# Mutating a minibinder against the E9imm peptide

The target was the E9imm peptide from Actinomycetes.

Target sequence: MGDHEALGRDELVGIVRQLQEAKGTEQEQDRLLEVLLANVPDPNVSDLIYWPVSTLTPEEIVDRALAYRPFTL

Starting binder sequence: SMRLKRLAGNLRNAVLRDSPPLARDVEEMHRRLRDGRSAAERRRALADFARAVREPEISPELRRRYLESIRETAAAIQ

A model of the two together, with the target as the first chain:
Amino acid sequence: MGDHEALGRDELVGIVRQLQEAKGTEQEQDRLLEVLLANVPDPNVSDLIYWPVSTLTPEEIVDRALAYRPFTL
Amino acid sequence: SMRLKRLAGNLRNAVLRDSPPLARDVEEMHRRLRDGRSAAERRRALADFARAVREPEISPELRRRYLESIRETAAAIQ
């Protein structure tokens, strides 16, 4: 029963949605961002949330952040 | 900085959600903050949006929130 620790895609989407909606206090938002950063390979995922070139859905943000590759081959 | 990015992103998302008539104006402001080459250019983008916020018929409470968020965002420019 290894259903523990790693956040699934739906959980990450929920975190991103809350961040896009500015849910909670500044401290709570910082905490959610820290959780997101710990669970996706993209170190710049905050740019997809706060600094996007175009509007992205929470699903699109998570999928891009999970597909991030630091060295393009 | 992260604070500037968060404040600008949160303002953009709030306006797109709650005030569709301002969508074009807030996207332009956000682009100018993202692409701006100087603090002065970024402050002008926020000032222009502050003027845009006063024109559409939105609730006084939303207008107050946007103007407050604009001021906080301007204070985060380095």

All structures and binding effects here were computed, and none was measured in the lab.

## Trial 1: K5T and R6V

Against the target, the K5T/R6V variant was predicted to perform far worse than the starting design. In the binder's first helix, Lys5 had formed a salt bridge with target Asp47 and rested against Trp51. Binder Arg6 had paired with target Glu26 and Asp30 while lying against Tyr50. The variant could not be placed reliably on the target. Losing positive charge opposite these acidic residues was a likely cause, though the mutations' separate effects were unresolved.

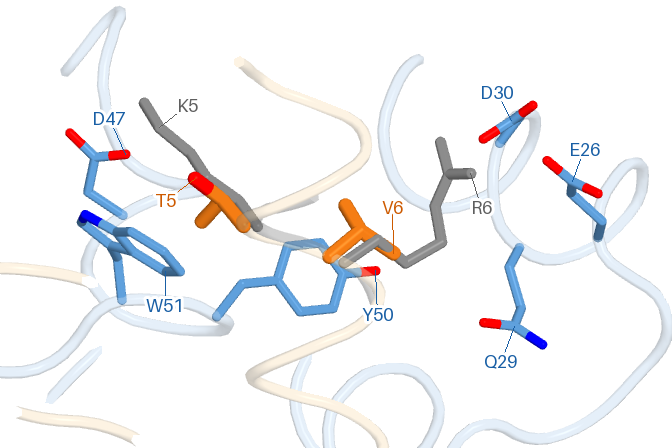
K5T and R6V laid onto the earlier design's pose, with old side chains gray, new ones orange, and target residues including Glu26, Asp30 and Asp47 blue. Dashes in these pictures mark polar contacts in a single prediction; a bond that most other predictions lack is treated as absent in the text.

## Trial 2: A8K

Modelling placed A8K far below the starting design. Binder Ala8 had only grazed target Trp51, and with lysine there, no dependable binding arrangement emerged. A long, charged side chain may have been hard to accommodate beside that ring.

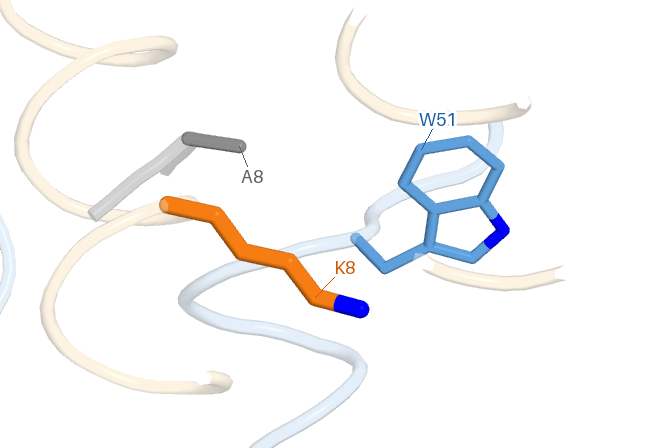
A8K beside target Trp51.

## Trial 3: N10S and L16V

Together, N10S and L16V appeared to impair predicted binding severely. Binder Asn10 had hydrogen-bonded to target Gln29 and sat against Ala22, while binder Leu16 had just brushed target Thr55. The variant's position was uncertain. Serine may have been too short to reach Gln29, but the valine could also have contributed.

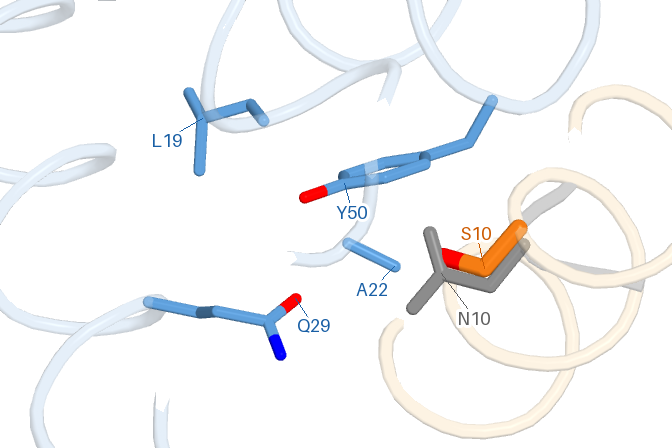
N10S with target Leu19, Ala22, Gln29 and Tyr50.

## Trial 4: R6E

The R6E variant was predicted to perform worse than the starting design. It reversed the charge of the binder arginine that had formed salt bridges with target Glu26 and Asp30. No trustworthy complex resulted, but repulsion between glutamate and this acidic patch was a reasonable explanation.

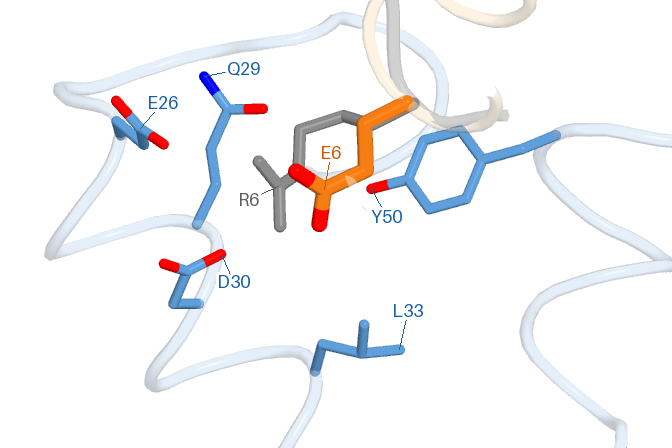
R6E with target residues including Glu26, Asp30 and Tyr50.

## Trial 5: K5L

The calculations put K5L far below the starting design. Leucine could in principle lie against target Trp51, as binder Lys5 had, but it had no charge to offer target Asp47. The variant found no convincing placement, which suggested that a greasy side chain alone was insufficient here.

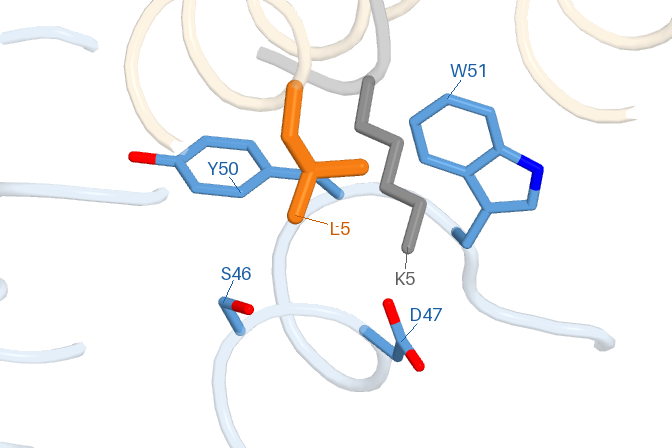
K5L with target Ser46, Asp47, Tyr50 and Trp51.

## Trial 6: R3H and G9I

R3H with G9I appeared to weaken predicted binding. Binder Arg3 had made only glancing contact with target Glu26, as had binder Gly9 with target Tyr50. The new contacts could not be established. Isoleucine might have crowded the tyrosine, or histidine might have lessened the attraction to the glutamate.

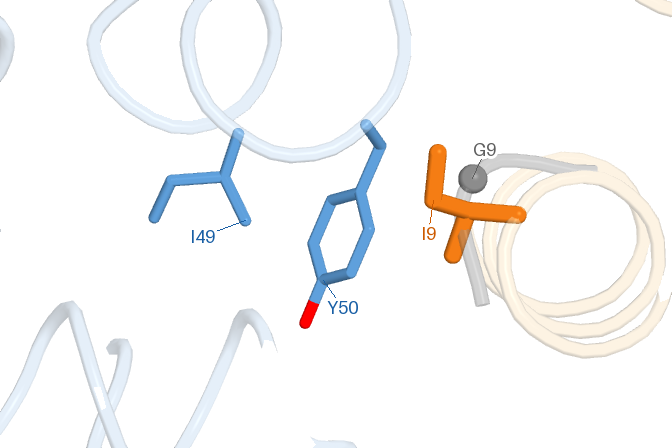
G9I near target Ile49 and Tyr50.

## Trial 7: H30Y

In the predictions, the H30Y variant performed far worse than the starting design. His30, in the binder's second helix, had hydrogen-bonded to the backbone of target Tyr50 and leaned on Trp51. Tyrosine left the binder without a clear docking position, perhaps because its larger ring could not fit so close to the target's main chain.

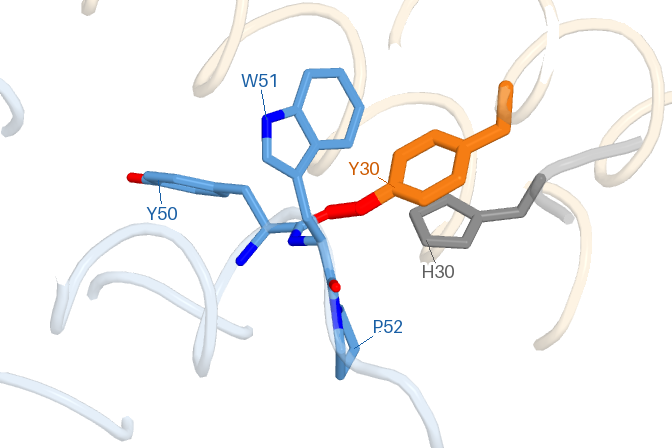
H30Y with target Tyr50, Trp51 and Pro52.

## Trial 8: R12T and R17H

Modelling ranked R12T with R17H below the starting design. Binder Arg12 had hydrogen-bonded to target Thr55, and binder Arg17 had skimmed target Gln20 and Glu21. The variant's binding geometry was unreliable. Both replacements reduced reach and positive charge, and either could have been responsible.

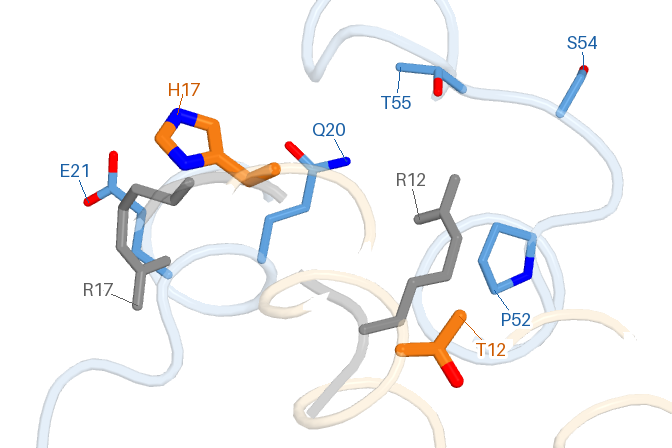
R12T and R17H with target residues including Gln20, Glu21 and Thr55.

## Trial 9: N10Q

N10Q appeared to leave predicted binding about the same, and it was not kept. Binder Gln10 preserved the hydrogen bond to target Gln29 and lay against Tyr50 instead of Ala22. Elsewhere, binder Asn13 met target Gln20 and binder Arg17 bonded to the backbone of target Glu21, while binder Met2 lost touch with target Ser46. The position seemed to tolerate extra length when the amide group remained.

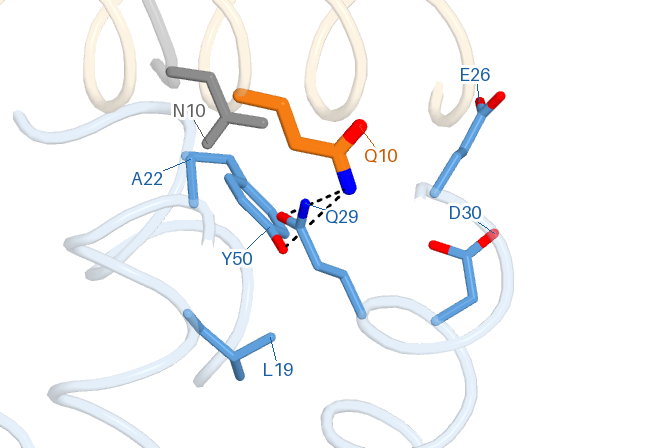
N10Q with target residues including Ala22, Gln29 and Tyr50.

## Trial 10: H30N

Against the target, the H30N variant was predicted to perform far better than the starting design, and it became the best design so far. Binder Asn30 kept the hydrogen bond to the backbone of target Tyr50 but gave up histidine's packing against Trp51.

Other contacts appeared along the binder's first helix: Lys5 hydrogen-bonded to target Ser46, Arg12 settled against target Pro52, and Asn13 bonded to the backbone of target Ile49. The smaller polar side chain may have let the binder seat more closely while retaining its backbone anchor.

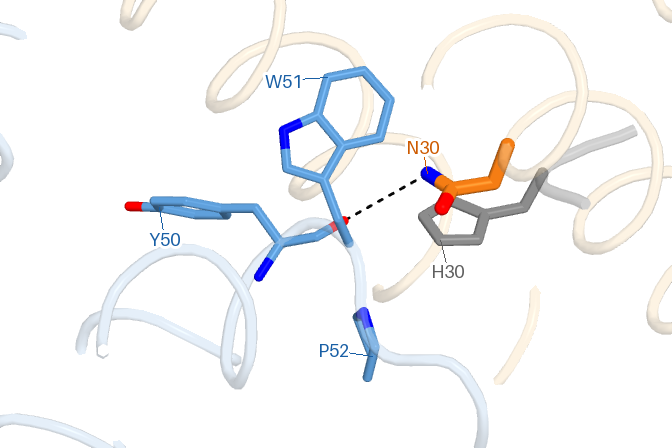
H30N with target Tyr50, Trp51 and Pro52.

## Trial 11: N10M

The calculations placed N10M far below the best design so far. Binder Met10 still touched target Ala22, but the hydrogen bond to Gln29 was gone. Since glutamine had kept that bond and been tolerated, the polar link probably mattered more than the packing.

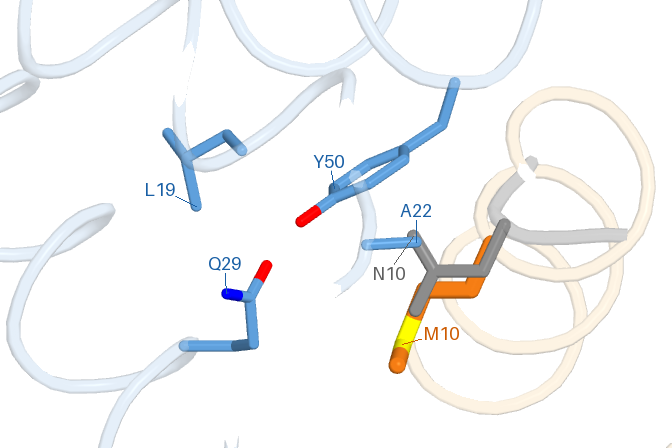
N10M with target Leu19, Ala22, Gln29 and Tyr50.

## Trial 12: E27R and L33V

E27R with L33V appeared to improve predicted binding, and both were carried forward. Binder Glu27 had scarcely reached target Thr55, whereas the longer Arg27 hydrogen-bonded to it. Binder Val33 made lighter contact with target Trp51 than leucine had, and binder Arg34 lost its bond to the backbone of target Pro52. The new hydrogen bond may have outweighed those losses, although neither mutation was tested alone.

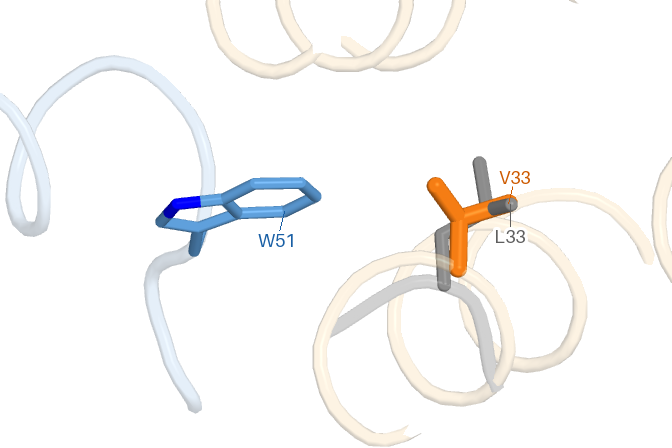
L33V beside target Trp51.

## Trial 13: K5I and R6L

The K5I/R6L variant was predicted to perform far worse than the best design so far. Hydrocarbon side chains could not reproduce binder Lys5's polar links to target Ser46 and Asp47, or binder Arg6's salt bridges to target Glu26 and Asp30. No credible complex emerged, again suggesting that this surface needed charged partners.

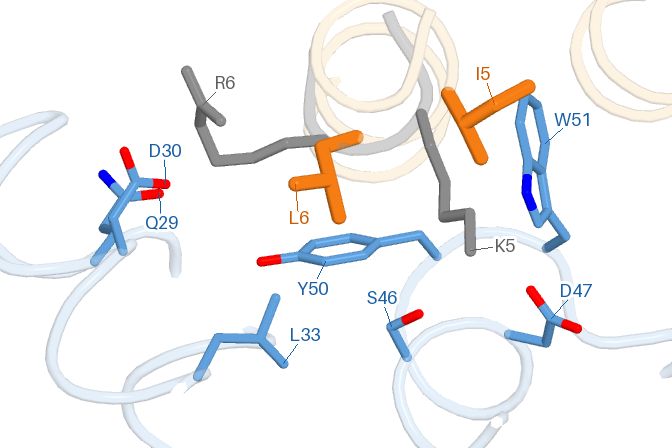
K5I and R6L laid onto the earlier design's pose, with target residues including Asp30, Asp47 and Tyr50.

## Trial 14: D25E

Modelling put D25E about level with the best design so far, so it was not adopted. Neither aspartate nor glutamate at binder position 25 made lasting contact with the target. The result suited a change that preserved charge away from the interface.

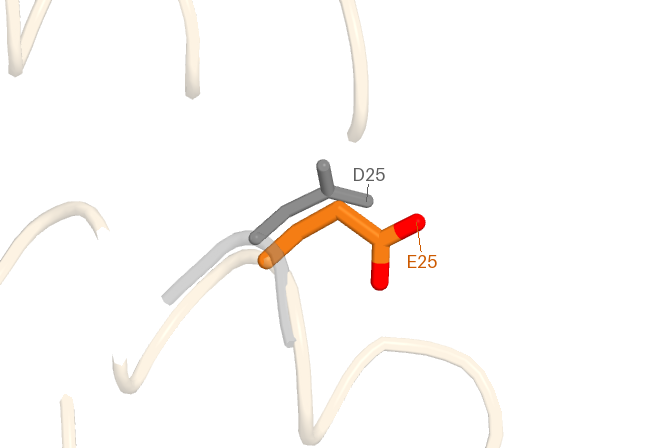
D25E, with no target residue near enough to draw.

## Trial 15: K5L and R27Y

K5L with R27Y appeared to impair predicted binding greatly. The pair replaced the binder lysine that engaged target Ser46 and Asp47, and the binder arginine that bonded to target Thr55. Where the variant would sit was unclear. K5L had been very damaging alone, so little could be inferred about tyrosine at position 27.

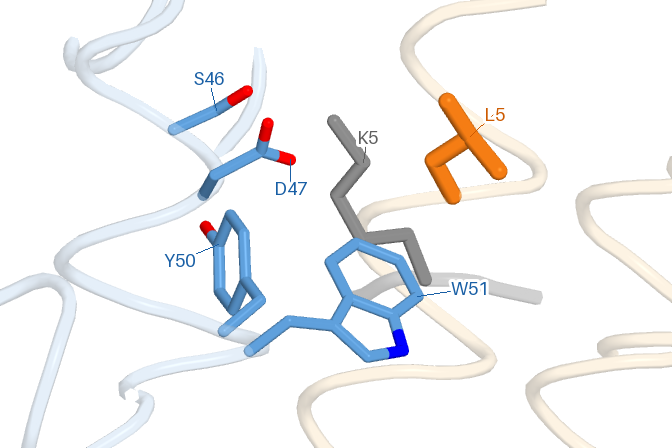
K5L with target Ser46, Asp47, Tyr50 and Trp51.

## Trial 16: R12L and D25E

In the predictions, the R12L/D25E variant performed better than the best design so far, and both mutations were kept. Binder Leu12 lost arginine's hydrogen bond to target Thr55 but stayed against Pro52, while binder Glu25 had no steady partner on the target.

Because D25E alone had made little difference, R12L was the likelier source of the gain. Leucine's nonpolar surface plausibly suited the proline ring, and binder Arg27 already supplied a bond to Thr55.

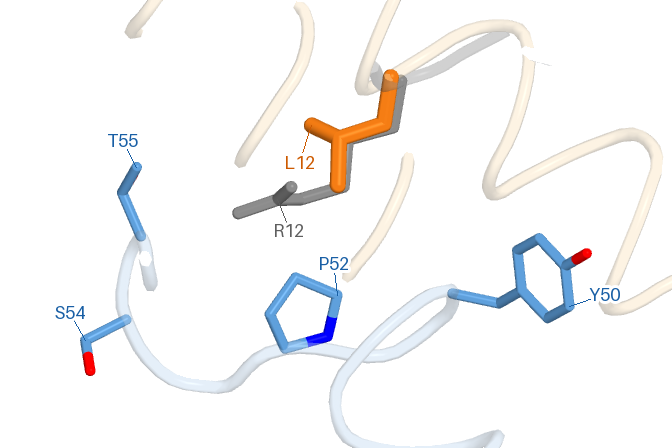
R12L with target Tyr50, Pro52, Ser54 and Thr55.

## Trial 17: K5M

The calculations ranked K5M far below the best design so far. Binder Met5 retained lysine's packing against target Ser46, Tyr50 and Trp51, but lacked the hydrogen bond to Ser46 and the salt bridge to Asp47. With the packing preserved, the loss pointed to lysine's charged tip as the important feature.

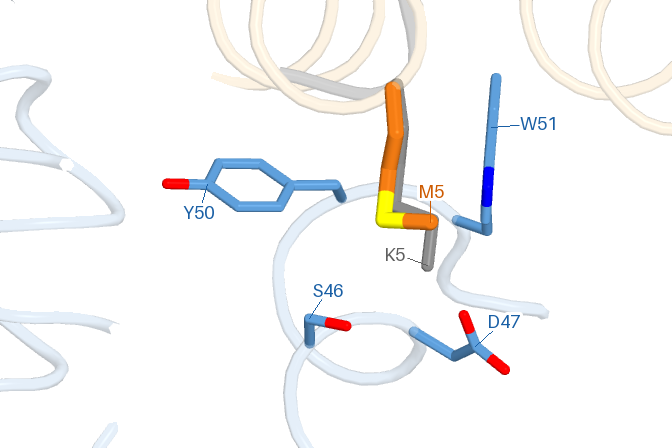
K5M with target Ser46, Asp47, Tyr50 and Trp51.

## Trial 18: K5I and N13V

K5I with N13V appeared to weaken predicted binding sharply. Isoleucine lacked the charge of binder Lys5, and valine lacked the amide of binder Asn13, which had bonded to the backbone of target Ile49. The variant had no well-defined placement. Losing the lysine could have sufficed, so the cost of N13V remained unknown.

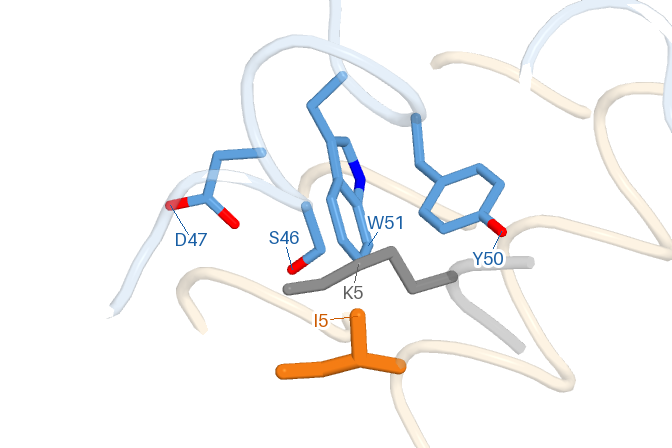
K5I with target Ser46, Asp47, Tyr50 and Trp51.

## Trial 19: E25D and N30H

The E25D/N30H variant, which restored two starting residues, was predicted to perform far worse than the best design so far. Binder position 25 stayed clear of the target. Binder Asn30 had by now both bonded to the backbone of target Tyr50 and rested against Trp51. His30 did the same and also touched Pro52, while binder Arg6 lost contact with target Gln29.

These contacts did not readily explain so large a drop. The earlier single mutations implicated position 30, where histidine's bulk may have disturbed the fit.

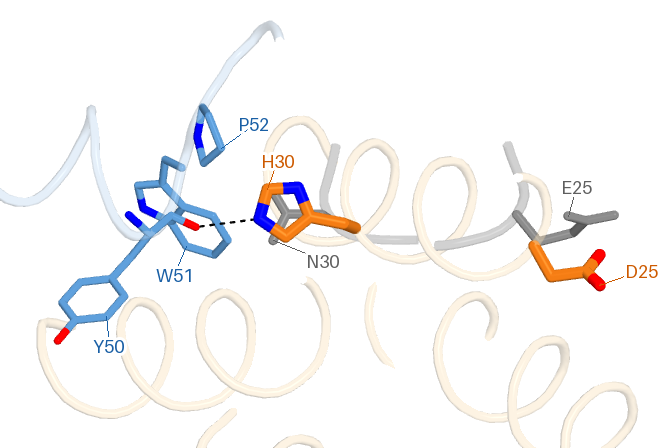
N30H and E25D, with target Tyr50, Trp51 and Pro52.

## The final design

The best design overall came from trial 16 and carried R12L, D25E, E27R, H30N and L33V. It was predicted to bind far better than the starting design, and its interface was modelled with confidence.

Final binder sequence: SMRLKRLAGNLLNAVLRDSPPLAREVREMNRRVRDGRSAAERRRALADFARAVREPEISPELRRRYLESIRETAAAIQ

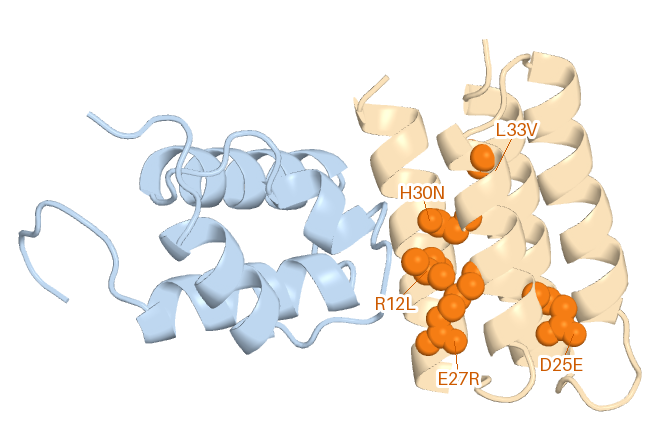
The final complex, with the target pale blue, the binder pale orange, and side chains that differ from the start as orange spheres.

## What this target wanted from a binder

On the binder's first helix, the predictions favored positive charge facing the target's acidic residues. Lys5 had the strongest support, linking to target Asp47 and Ser46 while lying along Tyr50 and Trp51. Binder Arg6 complemented target Glu26 and Asp30. Position 10 favored an amide, asparagine or glutamine, that could bond to target Gln29. Position 12 appeared to suit leucine against target Pro52, and binder Asn13 added a bond to the backbone of target Ile49, though its value was never isolated.

On the second helix, the predictions favored a compact asparagine at position 30, bonded to the backbone of target Tyr50. Binder Arg27, reaching target Thr55, and binder Val33 were favored as a pair. In the final model, binder Ala8, Val33 and Arg34 also gathered around target Trp51.

The predictions argued against nonpolar replacements for binder Lys5, negative charge at position 6, lysine at position 8, methionine at position 10, and histidine or tyrosine at position 30. Overall, they favored preserving the charged and amide contacts at positions 5, 6 and 10, with small side chains at positions 8 and 30 beside the target's aromatic rings.